The target was the fructose-specific EIIA component of the Bacillus subtilis PTS system.

Target sequence: MISVIISGHGDFPIALKESSGMIFGEENNLIAVPFFKGEGIQTLQEKYHQALKDIPEEHEVLFLVDIFGGTPYNAAASFIAEDQRMDMAAGVNLPILLEVLSLREHLALKDLLNNLKAMSQQSFQVCSEHLEKVKTANQDTREDEL

Starting nanobody, numbered sequentially along the chain: QVQLVESGGGLVQAGGSLRLSCAASGRITNFGVMGWYRQAPGKQRELVAAITSDGSTSYGDFVKGRFTISRGNAKNTVYLQMNSLSVEDTAVYYCAAILAPGPDFIPGNPDSYAYWGQGTQVTVSS

Computed backbone of the complex, before any changes:
Amino acid sequence: MISVIISGHGDFPIALKESSGMIFGEENNLIAVPFFKGEGIQTLQEKYHQALKDIPEEHEVLFLVDIFGGTPYNAAASFIAEDQRMDMAAGVNLPILLEVLSLREHLALKDLLNNLKAMSQQSFQVCSEHLEKVKTANQDTREDEL
Amino acid sequence: QVQLVESGGGLVQAGGSLRLSCAASGRITNFGVMGWYRQAPGKQRELVAAITSDGSTSYGDFVKGRFTISRGNAKNTVYLQMNSLSVEDTAVYYCAAILAPGPDFIPGNPDSYAYWGQGTQVTVSS
Repeated sequence: MISVIISGHGDFPIALKESSGMIFGEENNLIAVPFFKGEGIQTLQEKYHQALKDIPEEHEVLFLVDIFGGTPYNAAASFIAEDQRMDMAAGVNLPILLEVLSLREHLALKDLLNNLKAMSQQSFQVCSEHLEKVKTANQDTREDEL
Repeated sequence: QVQLVESGGGLVQAGGSLRLSCAASGRITNFGVMGWYRQAPGKQRELVAAITSDGSTSYGDFVKGRFTISRGNAKNTVYLQMNSLSVEDTAVYYCAAILAPGPDFIPGNPDSYAYWGQGTQVTVSS
């Protein structure tokens, strides 16, 4: 079983957790740890330490953070360096979080992260590109009429 | 258990030189940024120099070309060559590091660095 820590600047992790609850329902082992203005990396590491105390020792741990190389990232990296049960992904959004919640009950952490890499391009879509595909399909249908 | 260990501090006459070294120990040794801070009694820590893994450097304004930061071949060691020392350079010098500098990283903000050494005393006598 994989426990998840969401972190990021400001209310980002709190809001992301709440949003996932609207779609996926309330989940155990999903902890939001915000990084607020005026805090330093040491304060955030203390928050992570406290969150980790609430996680069963038999669980793997996935950090989902907002920005690669941001303070939440660098604070968590120190824990991951010392513990092979833990890993981290940066650039989390709601589609990625929902996918984690769906897959974590039957995948080990390494396999979960490999799946997320494979699917990450699908979480970003451009409306005009999709609309162009619909227009092109209609044009191909007219050509077939000839 | 990553540790940063400074060496090379000591007492030096004004106008003299010192070379500080910092070695990282533990599993992580290829840091994205390593650097030096200093703290004089009653003052806040201030950036002396920082160097990225690709060799880009930043210096505090007070350095004025007197100090040079460099990185060892193994990338787990950073050096600070300090020339033309004055009594105002008397301070504890700290090694600092961060794994990956991102958009909120500020070289001159101590709160941006995840790893710190215990410091080495530099004393410049008149």

All structures and binding outcomes were computed, and none was measured.

In the first trial, swapping I to W at position 28, in CDR1, left the predicted interaction about the same. The indole kept the isoleucine's contact with target A81, reached target I80 and hydrogen-bonded to the backbone of target A77. This wider footprint brought no evident benefit, and I28 was retained.

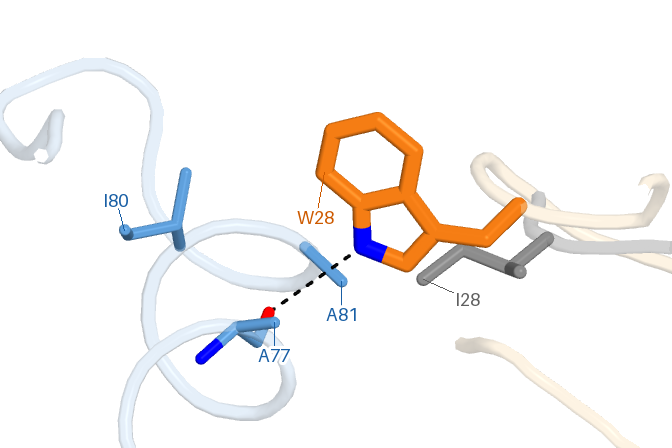
I to W at position 28 beside target A77, I80 and A81, with the old side chain gray, the new one orange and target residues blue. The close-ups each come from a single predicted structure, whose polar contacts are dashed; the discussion ignores those that don't recur across predictions.

Swapping I to E at position 98, in CDR3, lowered the computed affinity. Both side chains lay against target N74, and glutamate added a hydrogen bond to it, while binder I28 lost contact with target A81. Partly burying a charge may have cost more than the bond repaid, and I98 stayed.

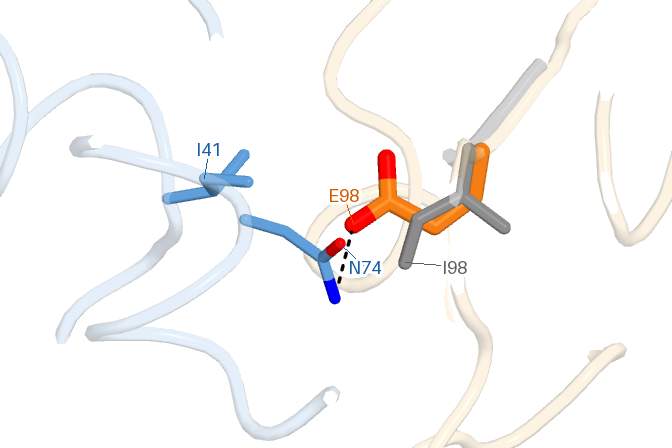
I to E at position 98, with target I41 and N74.

With L to Y at position 99, in CDR3, affinity was expected to increase. Leucine had only grazed target N74 and A77, whereas tyrosine rested on target A77 and A81, and binder A100 gained contact with target Y73. The two alanines, a helical turn apart, probably offered a shallow surface suited to a flat ring. Y99 was carried forward.

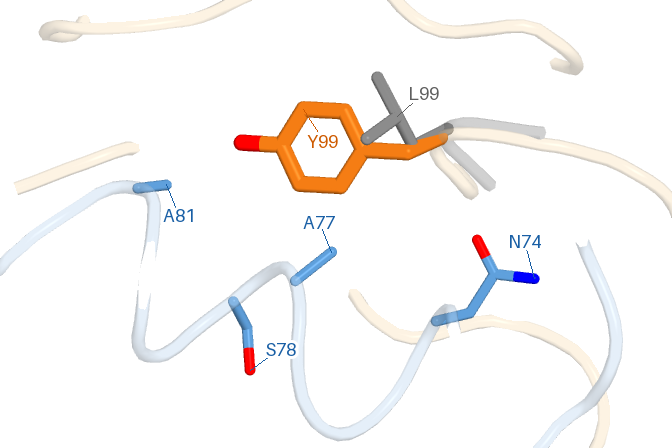
L to Y at position 99, with target N74, A77, S78 and A81.

Y to M at the same position was a predicted loss against the best design so far. Methionine reached target A77 but not A81. Binder V2 also lost its backbone hydrogen bond to target E82, and binder A100 left target Y73. Since leucine had also fared worse, the ring's shape seemed to matter beyond hydrophobicity, and Y99 remained.

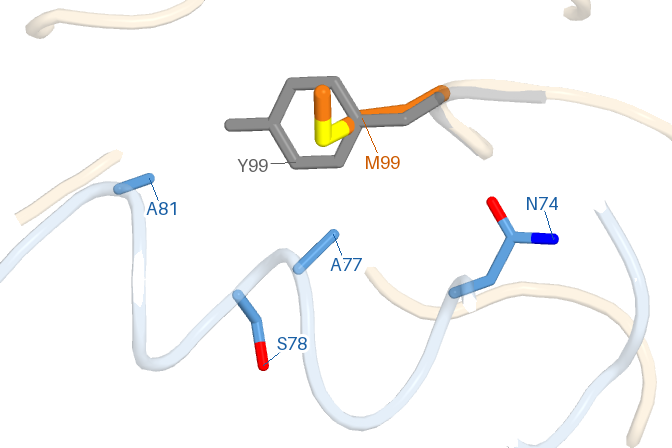
Y to M at position 99, with target N74, A77, S78 and A81.

A to F at position 114, in CDR3, appeared to leave modelled affinity lower. Alanine had skimmed target I41 and Q45, while phenylalanine pressed against target I41, T71 and N74. However, binder D104 lost its hydrogen bond to target H9 and its contact with G70, and binder V2 its bond to target E82. The ring may have displaced more valuable interactions, and it was discarded.

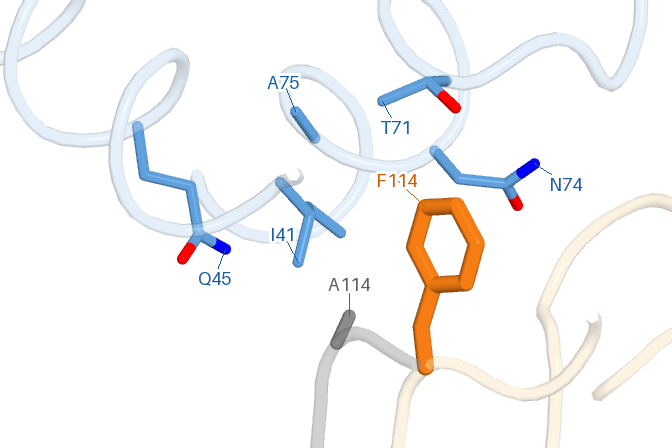
A to F at position 114, with target I41, Q45, T71, N74 and A75.

P to L at position 101, in CDR3, improved predicted binding and was kept. Proline had lightly brushed target G69, and leucine made similarly faint contact with target F68 and G69. The contacts did not explain the gain, although removing proline's backbone constraint may have let the loop settle more favorably.

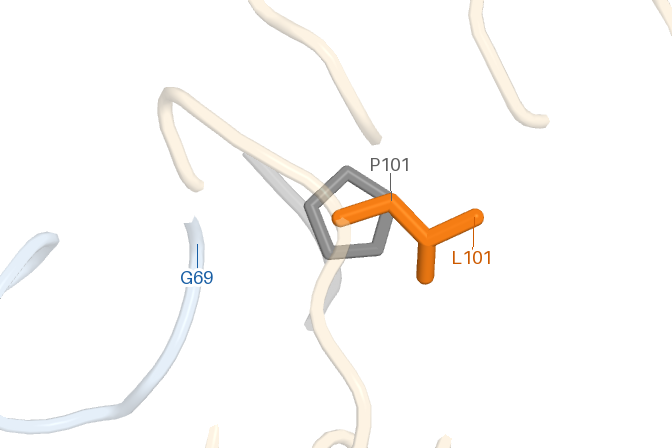
P to L at position 101, with target G69.

Swapping N to D at position 109, in CDR3, had little effect on the predicted interaction and was not adopted in this trial. Neither residue touched the target consistently. Elsewhere, binder R27 and Y115 gained hydrogen bonds to target I80 and S78, perhaps offset by lost contacts between binder D104 and target T71 and between binder D111 and target I41.

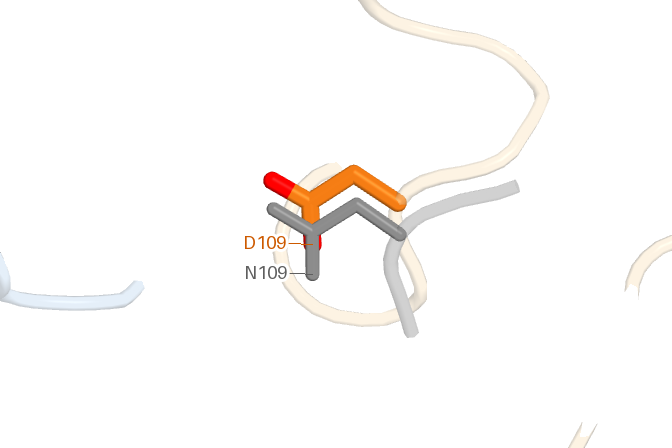
N to D at position 109, with no target residue close enough to draw.

For S to N at position 58, in CDR2, computed affinity was essentially flat. Neither polar side chain had a lasting partner on the target, so the added amide presumably had little to offer. Some CDR3 contacts shifted, and S58 was retained.

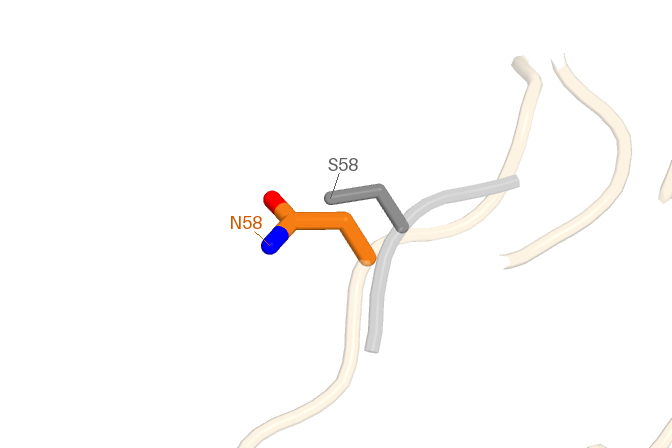
S to N at position 58, with no target residue close enough to draw.

With Y to V at position 115, in CDR3, affinity was expected to decrease slightly. Tyrosine had leaned on target S78, which the shorter valine no longer reached. Binder Y99 picked up contact with that serine, possibly softening the loss. Y115 stayed.

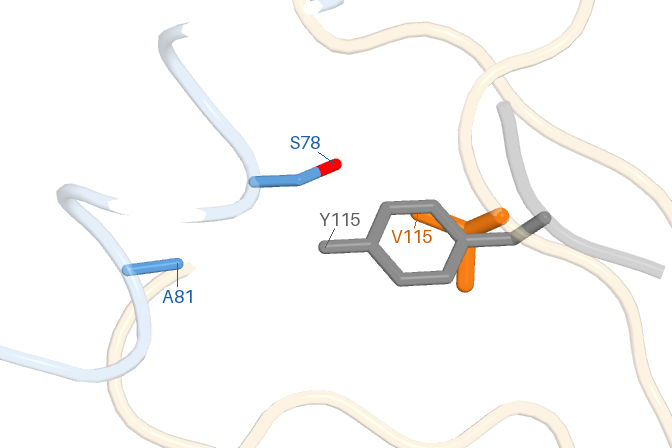
Y to V at position 115, with target S78 and A81.

A to F at position 100, in CDR3, was neutral for predicted binding. Both residues met target F68 and Y73 and formed a backbone hydrogen bond to target N74. The ring also covered target N74 and A77, but binder Y99 lost its hold on A77. One contact seemed to have been traded for another, and alanine was kept.

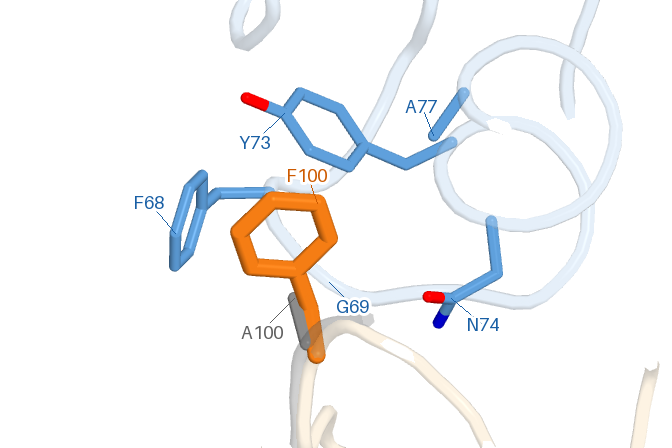
A to F at position 100, with target F68, G69, Y73, N74 and A77.

Y to L at position 113, in CDR3, seemed to leave modelled affinity where it was. Tyrosine had scarcely met target I41, and leucine formed a backbone hydrogen bond to target Q42. Among other shifts, the backbone bond between binder G102 and target G69 disappeared. The ring appeared dispensable, but the swap was not taken up.

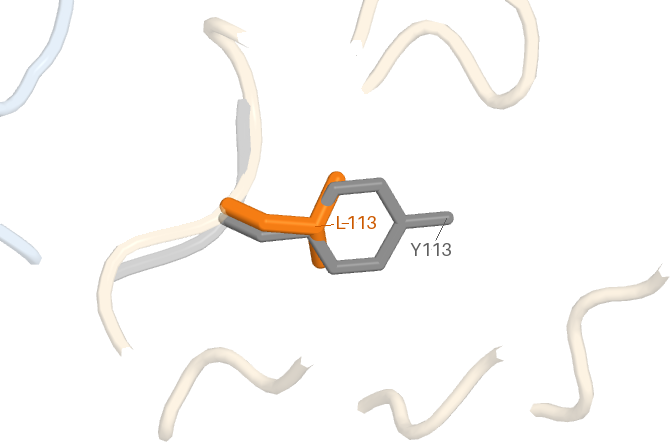
Y to L at position 113, with no target residue close enough to draw.

R to L at position 27, in CDR1, weakened predicted binding relative to the best design so far. Arginine had hydrogen-bonded to the backbone of target A81 and lain against target Q84, whereas leucine only brushed A81. Backbone carbonyls near a helix end often accept hydrogen bonds, which probably favored the long, positively charged donor. R27 was retained.

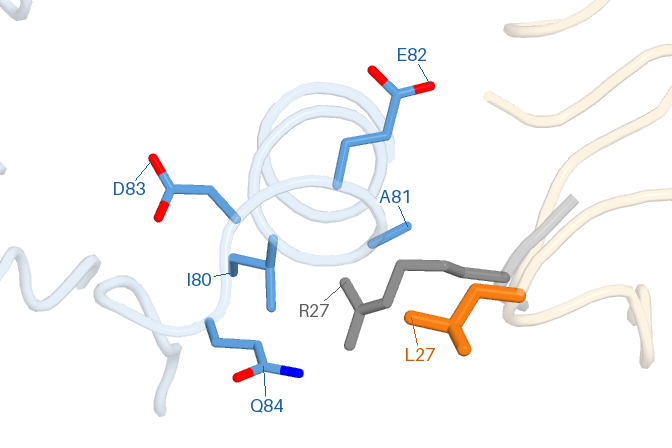
R to L at position 27, with target I80 through Q84.

Swapping A to L at position 114 left the predicted interaction much as before. Leucine engaged target I41 more fully than alanine had and reached target S78, which binder Y115 gave up. Unlike phenylalanine, it spared the contacts of binder D104, which may explain why it was tolerated. A114 stayed.

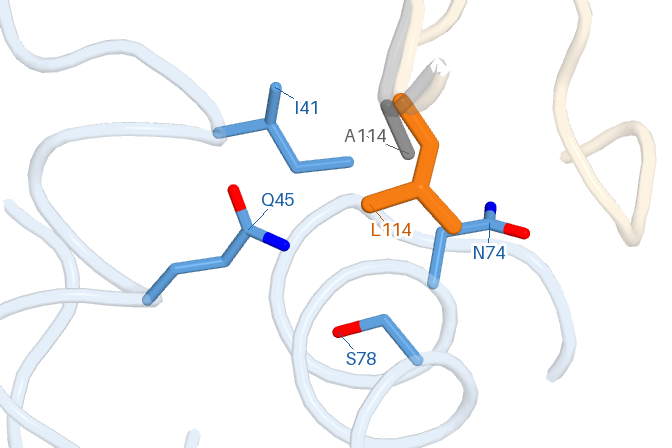
A to L at position 114, with target I41, Q45, N74 and S78.

D to N at position 111, in CDR3, produced no clear change in computed affinity and was set aside. Both residues sat against target G40 and shared a backbone-to-backbone hydrogen bond with target I41. These interactions required no charge, consistent with the similarly shaped amide serving equally well.

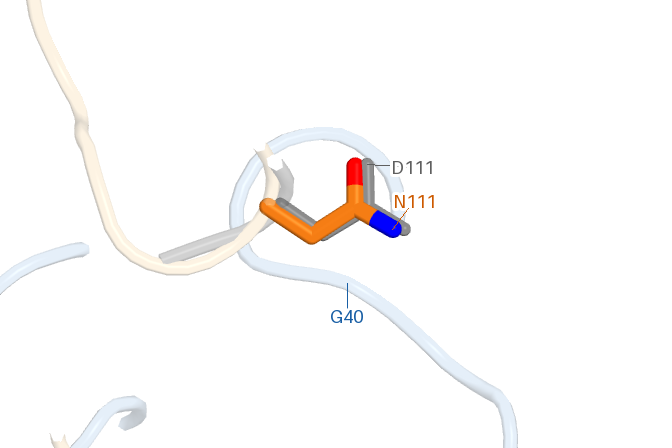
D to N at position 111, with target G40.

With I to F at position 28, affinity was expected to rise slightly, and the swap was carried forward. Both side chains rested on target A81, so the contacts gave no clear explanation. A phenyl ring may have fitted that surface a little better, though the larger tryptophan had not helped in the starting design.

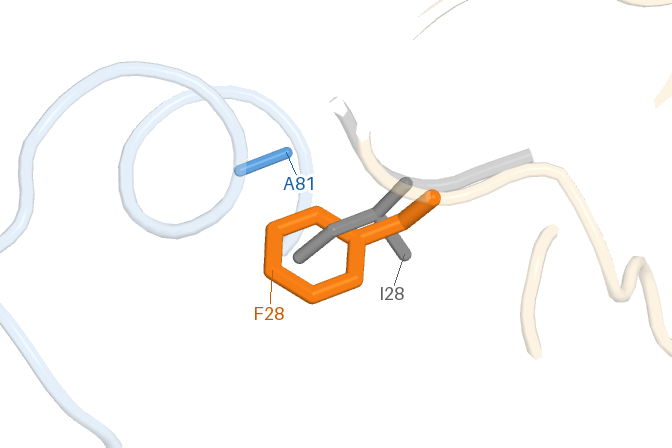
I to F at position 28, with target A81.

D to T at position 104, in CDR3, was a setback for predicted binding. Aspartate had hydrogen-bonded to target H9 and to both the side chain and backbone of target T71, while nestling against G70. Threonine made only glancing contacts, and binder G102 lost its backbone bond to target G69. This cluster of potential donors probably suited a carboxylate better than a lone hydroxyl, and D104 was kept.

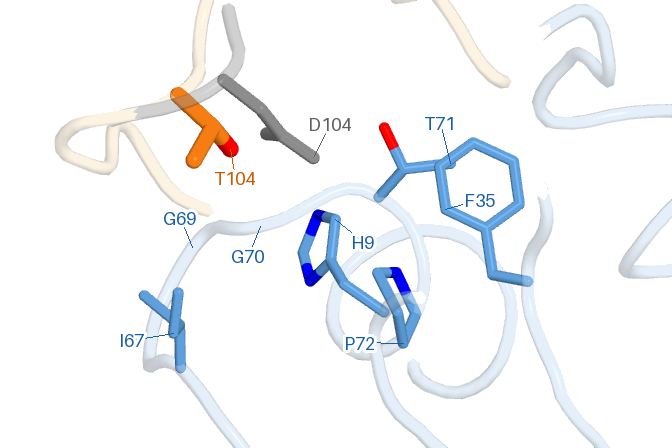
D to T at position 104, with target H9, I67, G69, G70 and T71 among the residues drawn.

A to M at position 100 appeared to leave modelled affinity level. Methionine preserved the contacts with target F68, Y73 and N74 and added G69, but binder Y99 lost contact with target A81. As with phenylalanine, extra bulk seemed to come at the neighboring tyrosine's expense, and A100 remained.

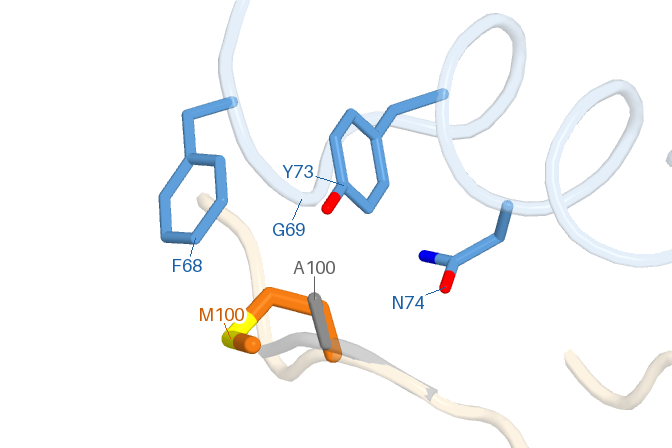
A to M at position 100, with target F68, G69, Y73 and N74.

After S to D at position 112, in CDR3, predicted binding roughly matched the best design so far. Serine had grazed target I41, and aspartate grazed both I41 and T71. Binder A114 gained contact with target I41 as binder D111 left target G40. The position seemed peripheral, and serine was retained.

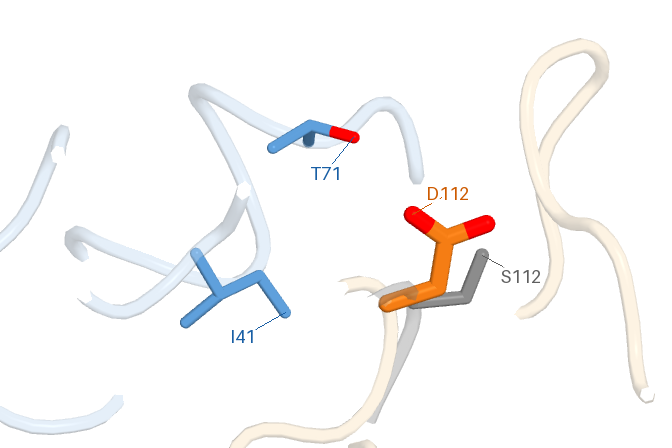
S to D at position 112, with target I41 and T71.

N to D at position 109, now tried alongside binder F28, strengthened the predicted interaction and was adopted. Again neither residue had a stable target contact, but binder R27 gained a hydrogen bond to the backbone of target I80, and binder D104 settled against target H9. Any effect was presumably indirect, and the contacts did not establish why the same swap had earlier been neutral.

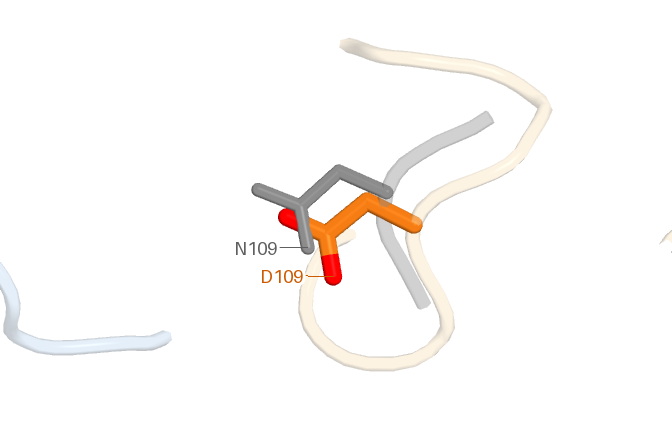
N to D at position 109 in the F28 design, with no target residue close enough to draw.

The overall best design carried F28, Y99, L101 and D109. It was predicted to bind far better than the start, with moderate confidence in the modelled interface.

Final sequence: QVQLVESGGGLVQAGGSLRLSCAASGRFTNFGVMGWYRQAPGKQRELVAAITSDGSTSYGDFVKGRFTISRGNAKNTVYLQMNSLSVEDTAVYYCAAIYALGPDFIPGDPDSYAYWGQGTQVTVSS

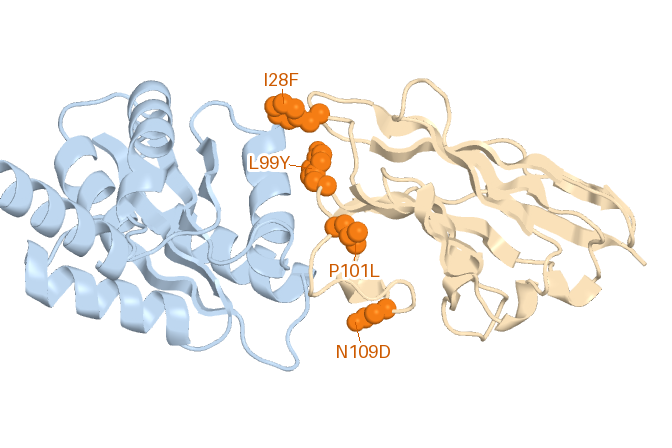
The final complex, with the target pale blue, the binder pale orange and side chains that differ from the start as orange spheres.

The predictions favored an interface carried mainly by CDR3. They preferred aspartate at binder position 104 to engage target H9 and T71, isoleucine over glutamate at 98 beside target N74, tyrosine at 99 across target A77 and A81, and, more weakly, tyrosine at 115 against target S78. Alanine sufficed at 100, where the backbone bonded to target N74. In CDR1, they favored arginine at 27 to reach the target backbone near I80 and A81 and, slightly, phenylalanine at 28. Leucine at 101 and aspartate at 109 helped without firm contacts, the latter only in the design containing F28. The swaps to avoid were those that removed the polar contacts of binder R27 or D104, the rings at 99 or 115, or that placed glutamate at 98 or phenylalanine at 114. Added bulk brought no predicted gain where it displaced a neighbor's contact.